# Fitting a helical minibinder to N-acetyl-alpha-D-glucosaminyl L-malate synthase

This site on N-acetyl-alpha-D-glucosaminyl L-malate synthase from Flavobacteriaceae mixes hydrophobic side chains with charged residues and exposed backbone. A binder has to cover the greasy parts without stranding the polar groups away from water or a partner. All the structures and binding outcomes here come from computation, and none has been measured.

Target sequence: MTILHVSAVKNWGGGENHIENLCFELKNTHPEVTNIILCVKNGLFHSRLSKTDLQFETAPLAFNLDFRFSRKIIKICKENKVDMIHIHDPSAIALCIIADKFYNLPPFIFSKKTSFPIKKKKTTLYKYNYSKIKKYLCVSNETKRVTQESITDKDKLTTIYHGTNLKYKSTETPYQLREKFVIDPSKKIIGIIGNHIRAKNFETLIETVNIIINKEKRKDLIFIQIGNFTDRTPELLANVKKYKLENHIIFLGYTPNASNFIPQFDALLVTSQSEGIPQVIFESFYHKKPVISTNVGGIPEIIEHNINGLLSPKHDPKDLAKQISYLLNNPDIVSKFTSASYKKLLSQYTTKIMAEKTLEQYINNIDINI

Starting binder, 73 residues: MTKKQEKRLTIMEYLADRALFYFAKKSGEGAAEHYEKQLRAYLKEAYENPKEYSEKAQKIKDVYDELEEELLS

Helix 1 of the binder supplies most of the starting interface. Its Lys7, Thr10, Ile11, Tyr14 and Leu15 cover the patch around target Phe229, Pro234 and Leu237, while binder Arg18, Tyr22, Lys25 and Lys26 meet the target stretch from Glu179 to Val182. From helix 3, binder Glu68 forms a salt bridge with target Lys180.

Every mutation is in the binder. Each variant is built on, and compared with, the incumbent, meaning the best design so far.

## Helix 1 and the patch around target Pro234

The first variant, T10I with S27G, is predicted to impair binding severely. Binder Thr10 rests on target Pro234 in the incumbent, while Ser27 sits in a loop with no lasting contact. Isoleucine adds hydrophobic surface and glycine adds flexibility, but the variant cannot be placed reliably, so its contacts offer no explanation. Neither mutation is kept.

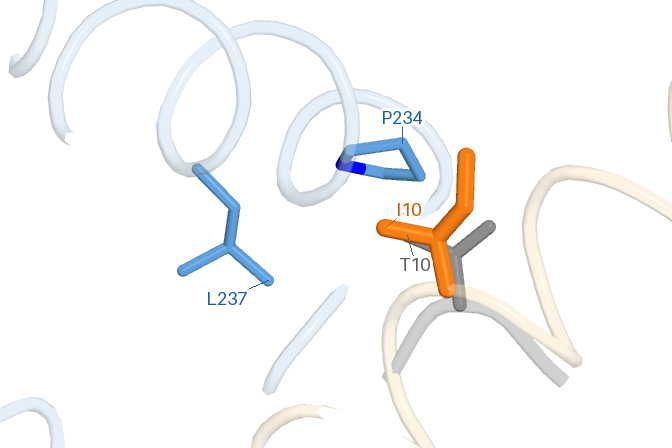
T10I beside target Pro234 and Leu237, with the old side chain gray, the new one orange and target residues blue. Only one of the repeated predictions is pictured each time, with dashes for its possible hydrogen bonds; the description keeps to bonds found in a majority of the models.

With I11Y, Y14L and L15K, computed binding goes down sharply. All three original side chains lie against target Phe229. Binder Ile11 also meets target Thr233, and Tyr14 reaches target Leu237 and Phe251, hydrogen bonding to the latter's backbone. No dependable complex emerges. Extra bulk at 11, a lost ring and hydroxyl at 14, and a charge beside an aromatic surface at 15 could each contribute. The starting design stays.

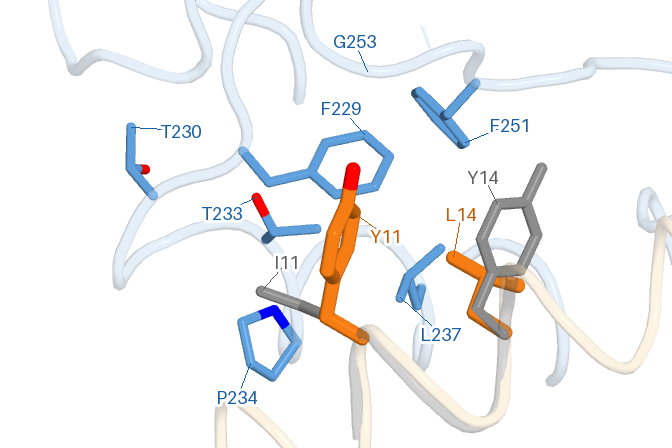
Y14L and I11Y laid onto the earlier pose, near target Phe229, Thr233, Pro234, Leu237 and Phe251.

Pairing T10I with F21H is predicted to improve binding. Binder Ile10 keeps threonine's contact with target Pro234, and His21, like the phenylalanine before it, only grazes target Asn247. Binder Arg18 loses its packing against target Phe181. A fully nonpolar side chain may suit the proline ring better, and histidine may suit a position with little to bury, but their effects are not separated. Both pass into the new incumbent.

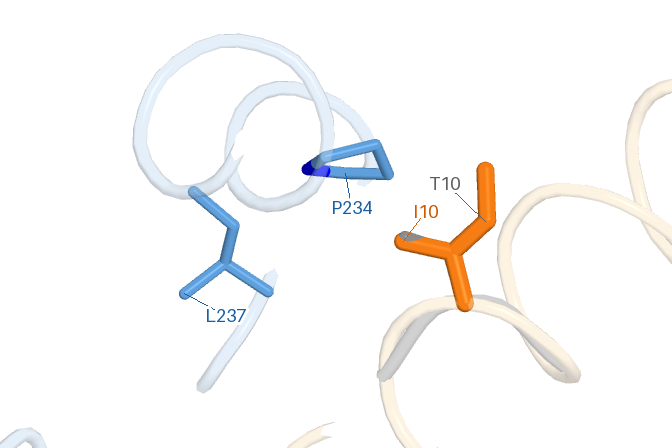
T10I with target Pro234 and Leu237.

## Helices 2 and 3 and the binder's loops

The variant carrying H34F and E68K ranks far lower. Neither histidine nor phenylalanine at binder position 34, in helix 2, holds a steady contact. Lys68 gives up the salt bridge to target Lys180, while binder Arg18 comes off target Ile250 and binder Leu72 off target Tyr175. Those losses may explain the drop, though they cannot be assigned to one mutation. The incumbent stands.

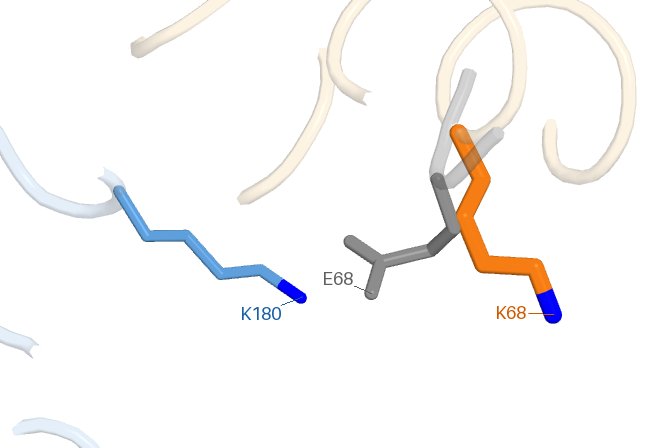
E68K and target Lys180.

Predicted binding is greatly reduced by S27G, H34F and P50G together, and they are discarded. None of these positions consistently touches the target in the incumbent, and the variant has no trustworthy placement. Glycines in the loops, one replacing a rigid proline, might loosen the helical bundle, but the contacts cannot confirm this.

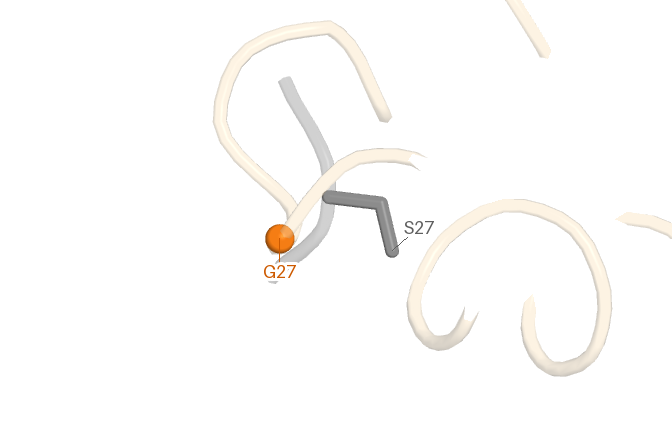
S27G laid onto the earlier pose, with no target residue close enough to draw.

H34F combined with K59E is expected to reduce affinity. Position 34 and the helix 3 position 59 lack steady target contacts both before and after, so the interface gives no direct reason. An effect on the binder's own packing or charge balance is possible. The incumbent is retained.

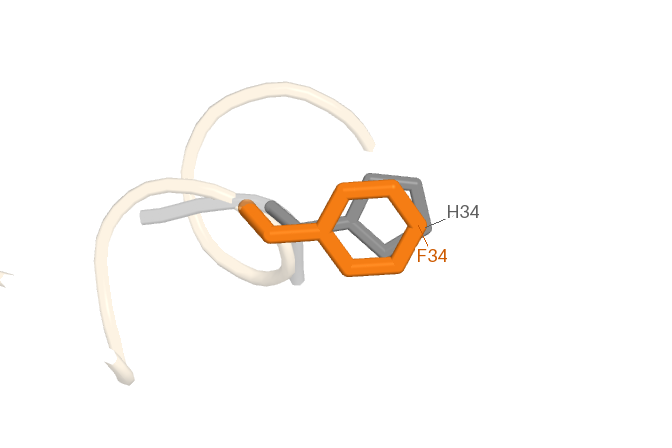
H34F, with no target residue within drawing distance.

When S27G, H34F and K59E come together, computed binding falls steeply. No regular target contact belongs to the replaced residues, yet the binder's position becomes uncertain. The drop is larger than with H34F and K59E alone, which suggests that Gly27 is costly in this combination. Nothing carries forward.

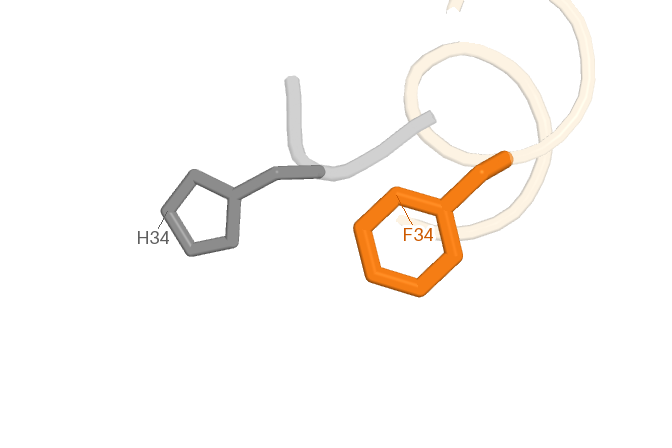
H34F laid onto the earlier pose, with no target residue near enough to show.

## Around target Lys180, Phe181 and Val182

R18W with Y22V is predicted to impair binding heavily. In the incumbent, binder Arg18 lies against target Ile250 and hydrogen bonds to the Phe251 backbone, while binder Tyr22 covers target Phe181 and Ile250. Tryptophan removes a positive charge near target Lys180, but lacks arginine's flexible, polar reach, and valine is much shorter than tyrosine. Either could spoil the fit, although there is no reliable complex to check. Both are dropped.

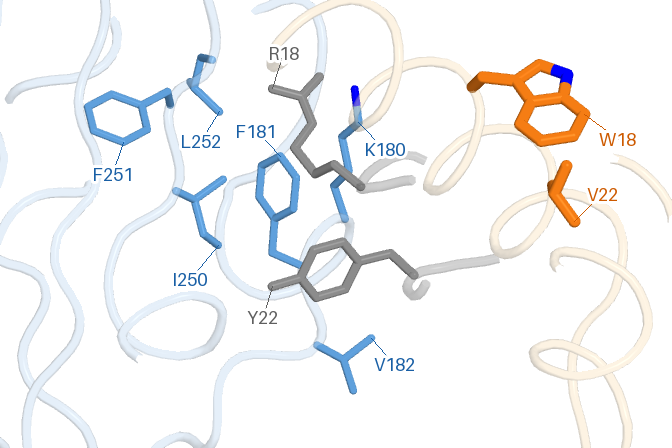
R18W and Y22V laid onto the earlier pose, near target Lys180, Phe181, Ile250 and Phe251.

A variant with S27G, H34F and E69K ranks much lower and is set aside. The original residues have no steady target partners. The binder now docks differently, with Gly27 brushing target Lys101, while Phe34 and the helix 3 residue Lys69 remain unengaged. This suggests that the original arrangement is disfavored, without showing why.

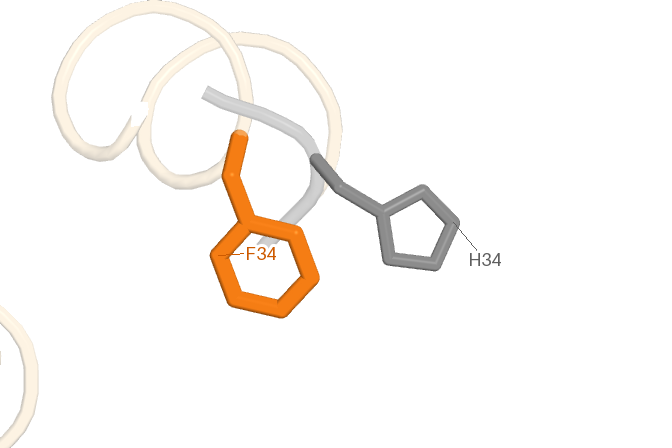
H34F with the old binder laid onto the new pose and no target residue close enough to draw.

For L15F plus K26G, predicted binding is strongly reduced. Binder Phe15 still meets target Phe229. Binder Lys26, however, hydrogen bonds to the backbone of target Glu179 and leans on Lys180 and Val182, whereas glycine only skims Val182. The binder shifts, and its Arg18 trades target Ile250 and Phe251 for a hydrogen bond to Asn247. Binder Ala31 gains packing on target Phe181 and a backbone hydrogen bond with Lys180. These gains apparently fail to offset the lost contacts or the larger ring at 15, and the incumbent remains.

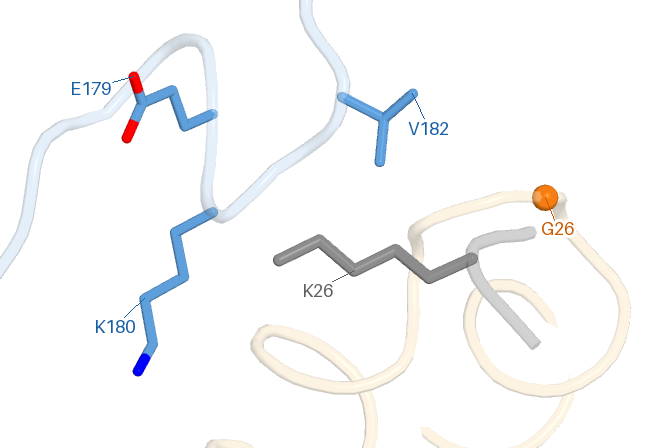
K26G beside target Glu179, Lys180 and Val182.

With S27G, V63K and E68K, computed binding goes up. Gly27 lightly touches target Glu179, Lys180 and Val182, where serine has no stable contact. Position 63 in helix 3 stays off the target, and Lys68 again forfeits the salt bridge.

The binder shifts here too. Its Arg18 leaves the like charge of target Lys180 and hydrogen bonds to Asn247 and the Glu246 backbone, while binder Ala31 settles on target Phe181. Binder Tyr14 loses target Phe229 and its hydrogen bond to Phe251. Relieved repulsion and new contacts plausibly outweigh the losses. Since S27G and E68K also occur in much poorer variants, and V63K is never isolated, the credit belongs to the combination. It becomes the incumbent.

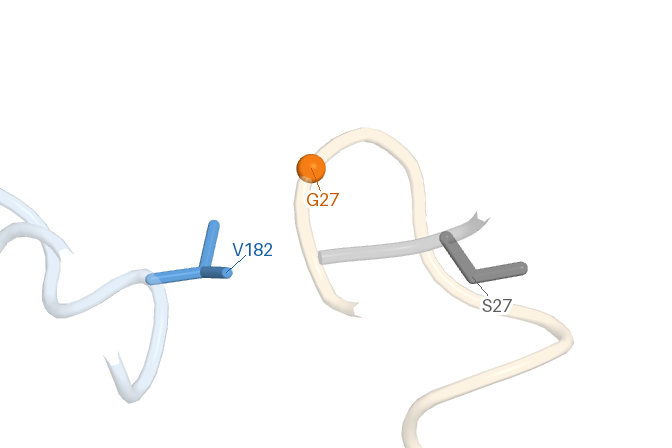
S27G near target Val182, with the old binder laid onto the new pose.

Y14V, A31W and Q38S are expected to reduce affinity drastically. In the incumbent, binder Tyr14 rests on target Leu237 and Phe251. From helix 2, Ala31 fits against target Lys180 and Phe181, and Gln38 hydrogen bonds to the target Leu252 backbone. Valine and serine may fall short of their partners, while tryptophan may overfill alanine's space. No convincing docking emerges, and none is kept.

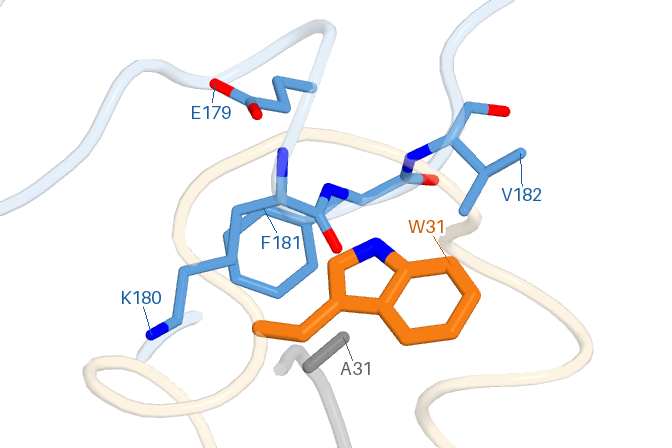
A31W laid onto the earlier pose, beside target Glu179, Lys180, Phe181 and Val182.

K4Y together with Y22R ranks far below the incumbent. Binder Lys4 makes a glancing contact with target Asp231, which tyrosine does not maintain. Arg22 replaces aromatic packing on target Phe181 with a hydrogen bond to its backbone, the pose shifts, and binder Lys25 leaves target Val182. The hydrogen bond seems a poor exchange for that packing, though K4Y may contribute. The incumbent is unchanged.

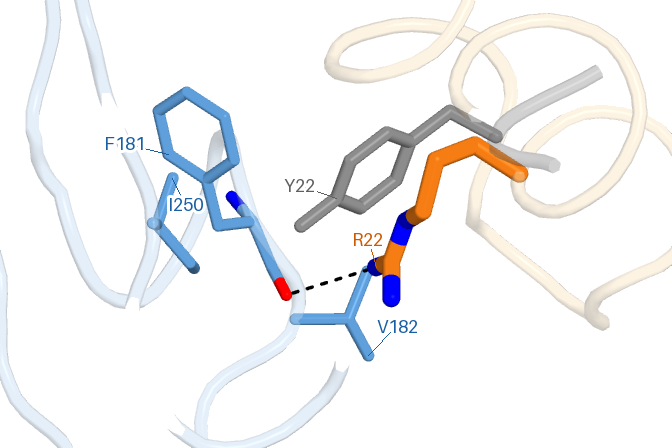
Y22R with target Phe181, Val182 and Ile250.

## The whole interface

The best design carries T10I, F21H, S27G, V63K and E68K. It ranks far higher than the start, and its interface is predicted with confidence.

Final sequence: MTKKQEKRLIIMEYLADRALHYFAKKGGEGAAEHYEKQLRAYLKEAYENPKEYSEKAQKIKDKYDELKEELLS

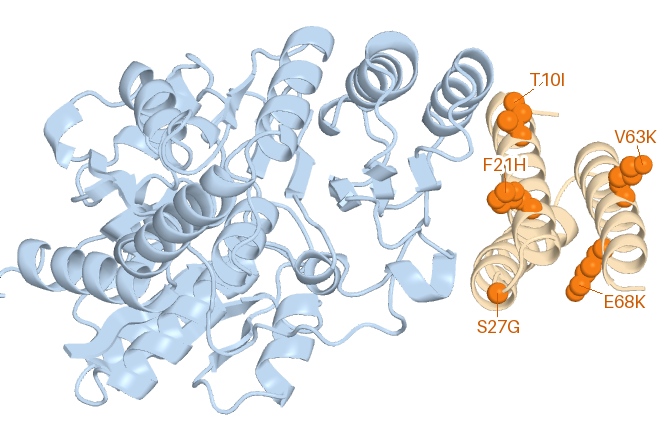
The final complex, with the target pale blue, the binder pale orange and side chains that differ from the start as orange spheres.

The predictions favor a hydrophobic face on binder helix 1: aliphatic residues at 10, 11 and 15 over target Pro234 and Phe229, and tyrosines at 14 and 22 against target Leu237, Phe251 and Phe181. Binder Lys7 and Lys25 flank that face, lying on target Asp231 and Val182 respectively. Position 18 appears to want a long hydrogen bond donor that can reach target Glu246 and Asn247.

On helix 2, the favored design places small Ala31 against target Lys180 and Phe181, while binder His34, Tyr35 and Gln38 hydrogen bond to the target backbone at Phe251 and Leu252. His34 and Tyr35 also cover target Phe181. Although His34 has no steady contact earlier, every variant containing H34F ranks lower, always with other mutations present.

The predictions argue against combinations that shrink the tyrosines at 14 or 22, put charge on the hydrophobic face, crowd position 31, strip the Lys26 side chain or replace His34 with phenylalanine. Gly27 and Lys68 are favored only when they appear together with Lys63, so the three are best treated as a set.